Side chains at the interface of a minibinder and the mas5 J domain

Our target was the J domain of the mitochondrial protein import protein mas5, from Encephalitozoon cuniculi. Its sequence was: GYYKVLELSPGASVAEVRKAYAKQQAKYHLDSPYMKNKLKNAASDEEREKIKKECGEMSARLNSAKSVLFDEKKKKEYDSGM

The starting minibinder, 73 residues long, was: SGMTPAEKHEEAKRNEKNFKEGPELGRELLRETEGDEEFTAEERENAKSFIPYSKRMAKVNKRRAKAFGALAQ

Co-folded model of the target and the binder:
Amino acid sequence: GYYKVLELSPGASVAEVRKAYAKQQAKYHLDSPYMKNKLKNAASDEEREKIKKECGEMSARLNSAKSVLFDEKKKKEYDSGM
Amino acid sequence: SGMTPAEKHEEAKRNEKNFKEGPELGRELLRETEGDEEFTAEERENAKSFIPYSKRMAKVNKRRAKAFGALAQ
């Protein structure tokens, strides 16, 4: 779910969600020191492409979470369906 | 992936909006964690690099949304 990709407990506040989104995007974006090191250490071109694909999927998941959890109304609806 | 052009259009529009907001969120993170011992130097450098990255990705997704919007018609 959305809270899992943010590494938050369900029902965390919008303020906590904002900070977590920025922290997760900051770590997992393709140009981050973290991701640059991971790409540098890839054993093959195949592994490098897998890492890039997973990076894109992570970014998309984070943006989906933001689209719902940054809005108090949408967040309440999402949380109530949990 | 198996996404349709319409689904890719929606995804790109969502990503464009979200990445447009990214620079301020990155700056907010850096401000709110100033002096926070649990926020590492590496995490701070990650956040600093996110700001220009998010600006670039907003532009990338704007172009993707336009292209996939045309295909979805």

The site was a lysine-rich helical surface and an adjoining loop. The binder's first helix lay against target residues including Arg18, Tyr21 and Lys66, while its second ran past Lys23 and Ala26 to the target's loop at His29. All structures and binding changes here were computed, and none was confirmed by measurement.

The first mutant combined Glu21→Ser and Glu32→Tyr in the binder. Glu21 had formed a salt bridge with target Lys66, while Glu32 only grazed target Lys19. The predicted verdict was an impaired binder, so the starting design remained the current lead. Tyr32 settled against Lys19, but Ser21 held nothing steadily, and binder Leu25 lost target Phe70. The missing charge pair was a plausible cause, though neither replacement was tested alone.

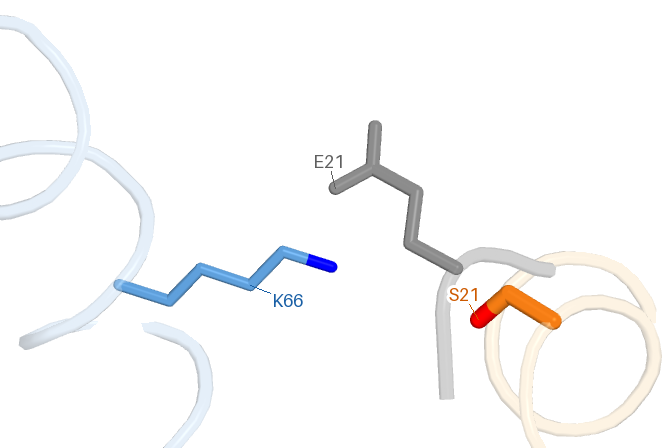
Glu21→Ser beside target Lys66, with the old side chain gray, the new one orange and target residues blue. Throughout, dashed lines are the polar contacts of just the one model drawn; the text counts only contacts that most of the models share.

Next came Glu32→His with Ala47→Thr, at positions that brushed target Lys19 and Ala26, respectively. This binder was predicted to match the current lead and was set aside. Both contacts stayed marginal, which probably explained the indifference.

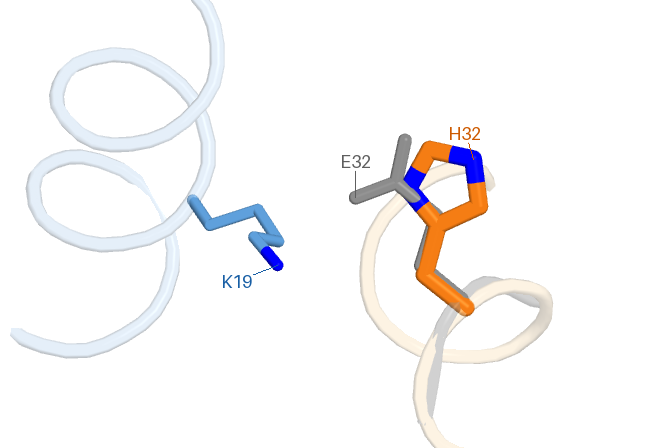
Glu32→His beside target Lys19.

Glu45→Tyr changed a residue that just reached target Pro33. Introducing it lowered the computed affinity. The tyrosine rested on Pro33, and binder Tyr53 gained target Leu30, so the contacts did not explain the loss.

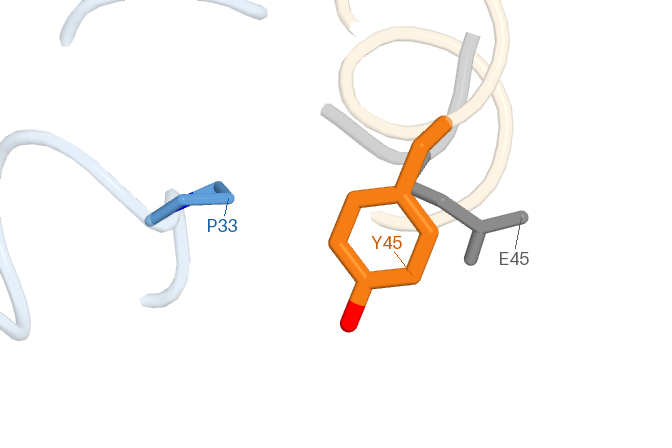
Glu45→Tyr beside target Pro33.

Phe50→Leu replaced a ring that lay against target Gln25, Ala26 and His29, in a residue that also made a backbone hydrogen bond to His29. With leucine in place, the target was predicted to be engaged better, and this mutant became the current lead. Leu50 still touched Ala26 and His29. Elsewhere, binder Leu25, Asp36 and Glu43 gained contacts with target Ala22, Lys19 and Lys23, while binder Asn18 let go of target Asn63 and Lys66. A smaller hydrophobic side chain may have let the helices seat differently.

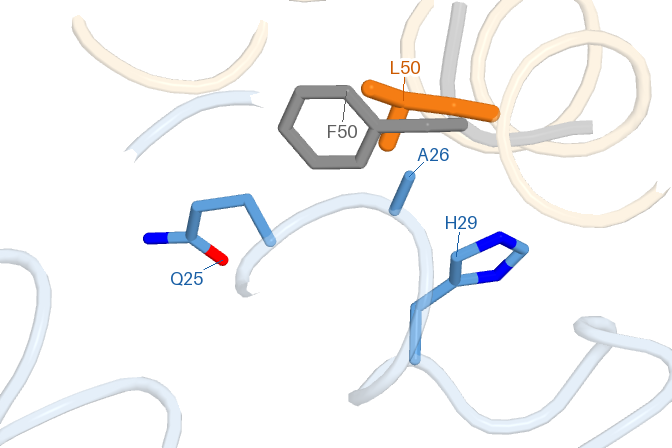
Phe50→Leu with target Gln25, Ala26 and His29.

On that background came Gly22→Asn and Ser49→Ala. The glycine had no stable partner, and the serine hydrogen-bonded to target His29. Predicted affinity improved, and both replacements joined Leu50 in the current lead. Asn22 lightly touched target Tyr21, and Ala49 skimmed the target's loop. Binder Asn18 recovered target Asn63 and Lys66, and binder Leu25 traded target Ala22 for Arg18, although the salt bridge from binder Asp36 disappeared. The benefit may have been indirect, and could not be assigned to either replacement.

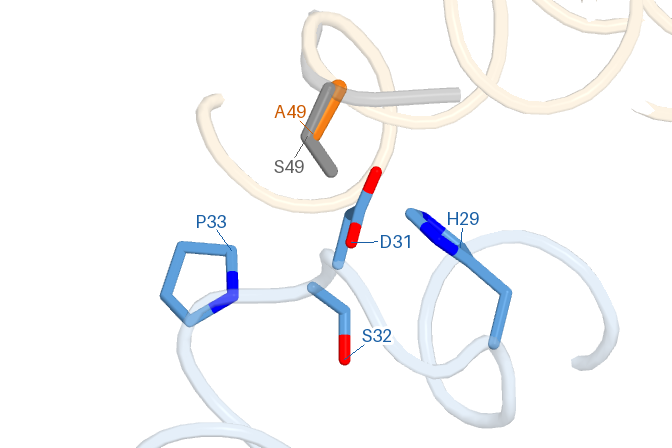
Ser49→Ala with target His29, Asp31, Ser32 and Pro33.

Asn18→Ser shortened the residue that leaned on target Asn63 and hydrogen-bonded to Lys66. Upon this replacement, the complex was predicted to form far less readily. Serine made hydrogen bonds to target Tyr21, Asn63 and Lys66, but no longer packed against Asn63. Asparagine's fit perhaps mattered more than extra hydrogen bonds, which must repay the cost of displacing water.

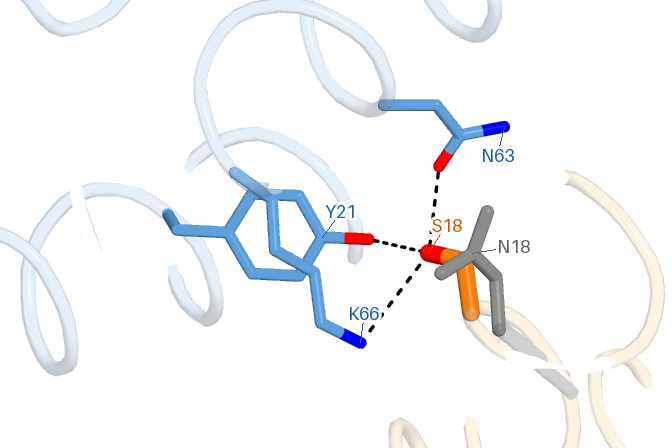
Asn18→Ser with target Tyr21, Asn63 and Lys66.

Ala49→Tyr and Leu50→Gln were tried together, where alanine had skimmed the target's loop and leucine had covered target Ala26 and His29. The computed verdict was a severely impaired binder. Tyr49 met target Pro33 and Gln50 kept leucine's neighbors, but binder positions 46 and 50 both lost their backbone hydrogen bonds to His29. Bulk beside the loop, a polar amide in a hydrophobic position, or both could have been responsible.

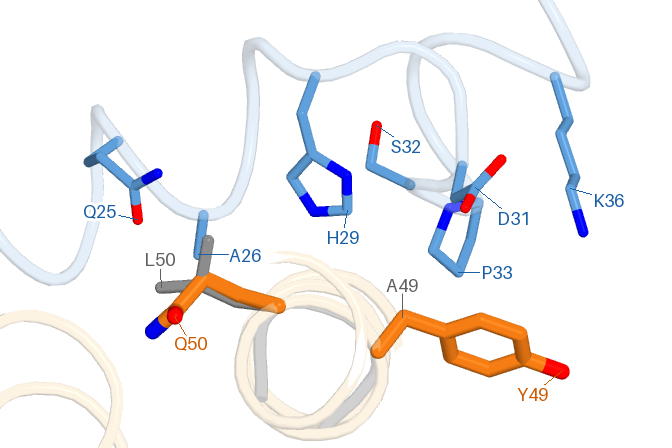
Leu50→Gln and Ala49→Tyr with target residues including Ala26, His29 and Pro33.

Tyr53→Gln removed a ring lying across target His29 and Asp31. This binder was predicted to underperform the current lead by a wide margin. Glutamine reached both residues, while binder Asn46 lost target Ser32. A flexible amide was probably a poor substitute for a broad aromatic face.

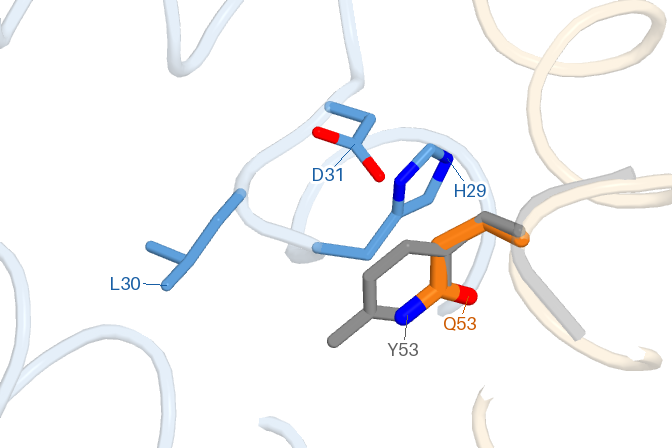
Tyr53→Gln with target His29, Leu30 and Asp31.

Another mutant paired Ala49→Ser, at the edge of the target's loop, with Lys59→Pro, at a position without lasting target contact. Introducing them left predicted affinity about the same, and neither was kept. Ser49 regained its hydrogen bond to target His29 as binder Asn46 lost its own, and Pro59 stayed clear of the target. Proline usually strains a helix, so opposing effects could have been hidden in this pair.

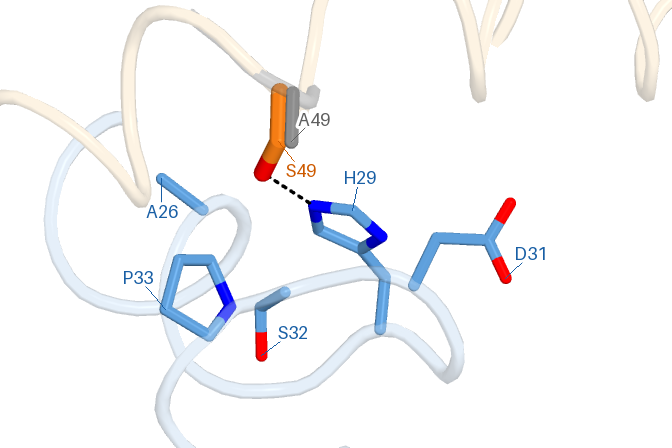
Ala49→Ser with target Ala26, His29, Asp31, Ser32 and Pro33.

Asn46→Thr altered a residue that nestled against target Ala26, Lys27 and Ser32, with a backbone hydrogen bond to His29 and another bond to the backbone of Tyr34. With threonine in place, modelled engagement was far worse. It touched target Ala26 and Pro33 but made neither hydrogen bond, suggesting that a short, branched side chain could not reproduce asparagine's hold on the loop.

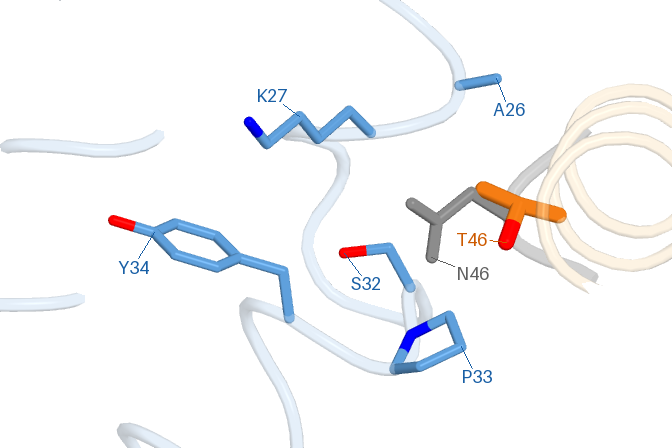
Asn46→Thr with target Ala26, Lys27, Ser32, Pro33 and Tyr34.

Thr4→Ser came with Asn22→Asp. Thr4 had no regular target partner, and Asn22 grazed target Tyr21. Predicted affinity was diminished relative to the current lead. Ser4 remained uninvolved, while Asp22 hydrogen-bonded to Tyr21 and formed a salt bridge with target Lys66. Binder Asn18 exchanged its hydrogen bond to that lysine for a backbone one, so the new acid may have disturbed an existing arrangement, though it was not tested alone.

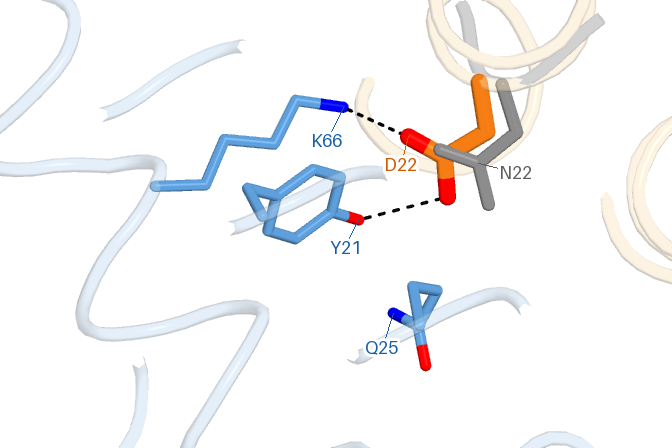
Asn22→Asp with target Tyr21, Gln25 and Lys66.

Asn46→Tyr revisited the asparagine bonded to target His29 and Tyr34. Upon this change, the complex was expected to form less readily. The ring contacted target Ala26, Lys27, Pro33 and Tyr34, but both hydrogen bonds were gone. As with threonine, packing apparently could not replace them.

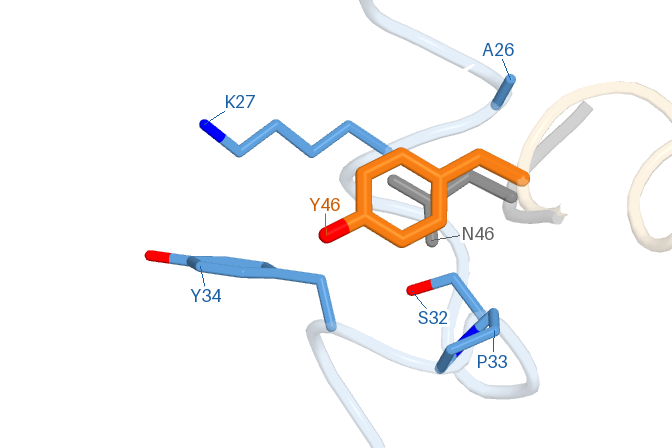
Asn46→Tyr with target Ala26, Lys27, Ser32, Pro33 and Tyr34.

Glu42→Leu changed a residue in glancing contact with target Pro33 and Tyr34. The predicted verdict was an equivalent binder, and the current lead stood. Leucine lay more fully against both, but perhaps too near the rim of the interface to matter.

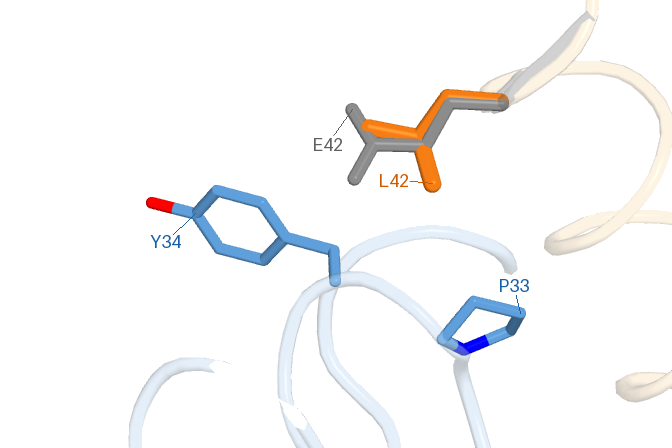
Glu42→Leu with target Pro33 and Tyr34.

Glu28→Asp shortened the acid paired with target Arg18. This binder matched the current lead in the predictions and was not adopted. Aspartate scarcely reached the arginine, suggesting that this salt bridge contributed little.

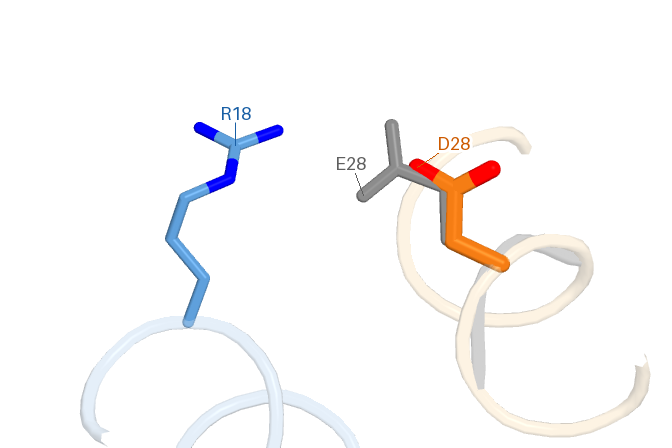
Glu28→Asp beside target Arg18.

Glu43→Leu replaced an acid that lay along target Lys23 and formed a salt bridge with it. Introducing leucine sharply lowered predicted affinity. The packing survived without the charge pair, so the negative charge was probably what counted here.

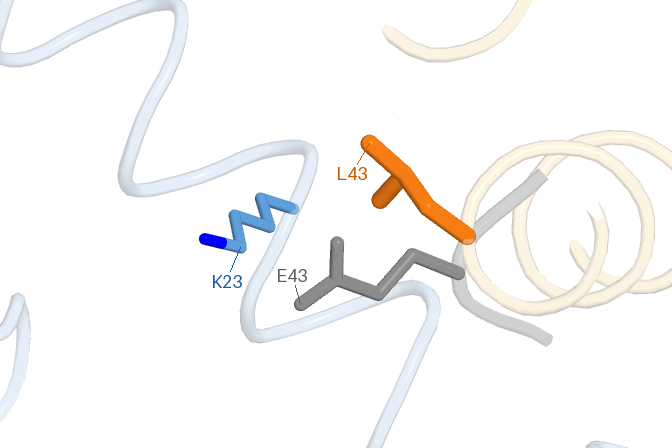
Glu43→Leu beside target Lys23.

Ala47→Val enlarged a side chain that just met target Ala26. With valine in place, the target was predicted to be engaged about as well as before, and alanine stayed. Valine fitted more closely against Ala26 and, like the earlier threonine, suggested room for a slightly larger residue with little reward.

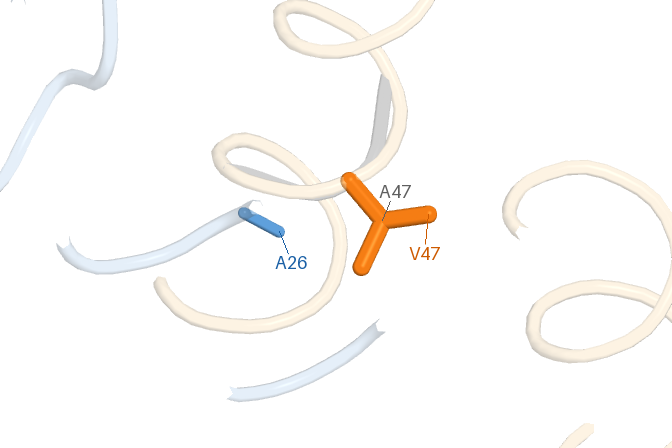
Ala47→Val beside target Ala26.

Tyr53→Met exchanged the ring over target His29 and Asp31 for a flexible hydrophobic chain. Computed affinity was greatly diminished. Methionine kept only His29, and binder Asn46 and Leu50 lost their backbone hydrogen bonds to it. Together with the glutamine result, this suggested that tyrosine's shape helped seat the helix against the loop.

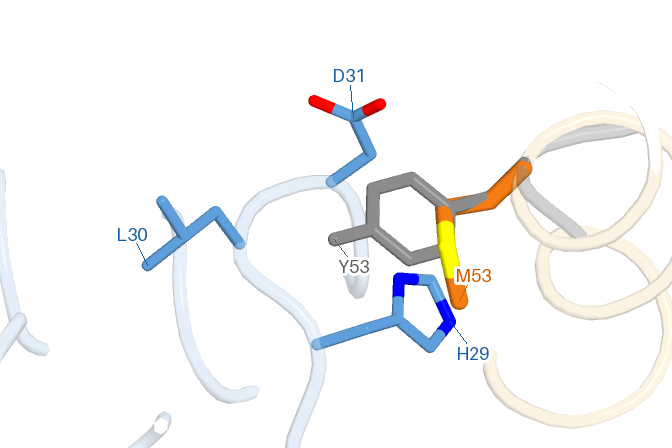
Tyr53→Met with target His29, Leu30 and Asp31.

The best design overall carried Phe50→Leu, Gly22→Asn and Ser49→Ala. It was predicted to bind far better than the start, with a confidently modelled interface, and its sequence was: SGMTPAEKHEEAKRNEKNFKENPELGRELLRETEGDEEFTAEERENAKALIPYSKRMAKVNKRRAKAFGALAQ

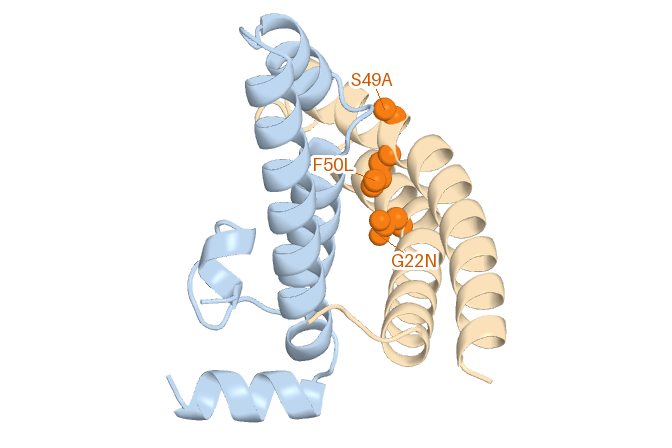
The final complex, with the target pale blue, the binder pale orange and side chains that differ from the start as orange spheres.

So what did this target want? Against its loop, the predictions favored a binder with a hydrogen-bonding asparagine at 46, leucine rather than phenylalanine at 50, and an aromatic tyrosine at 53. Along its helices, they favored binder Asn18 and an acid at 43 facing target Lys23. Paired replacements gave weaker support for an acid at 21, a neutral asparagine at 22 and a small residue at 49. Binder Leu25, Leu29 and Phe39 supplied hydrophobic packing, and binder Arg56 paired with target Asp31, but these were never varied.

The predictions argued against shortening Asn18, removing the charge at 43, placing tyrosine at 45, or giving up the amide at 46 or the ring at 53. Extra packing at 42 or 47 earned nothing evident. Above all, they favored a well-seated fit against the target's loop and lysines over simply adding contacts.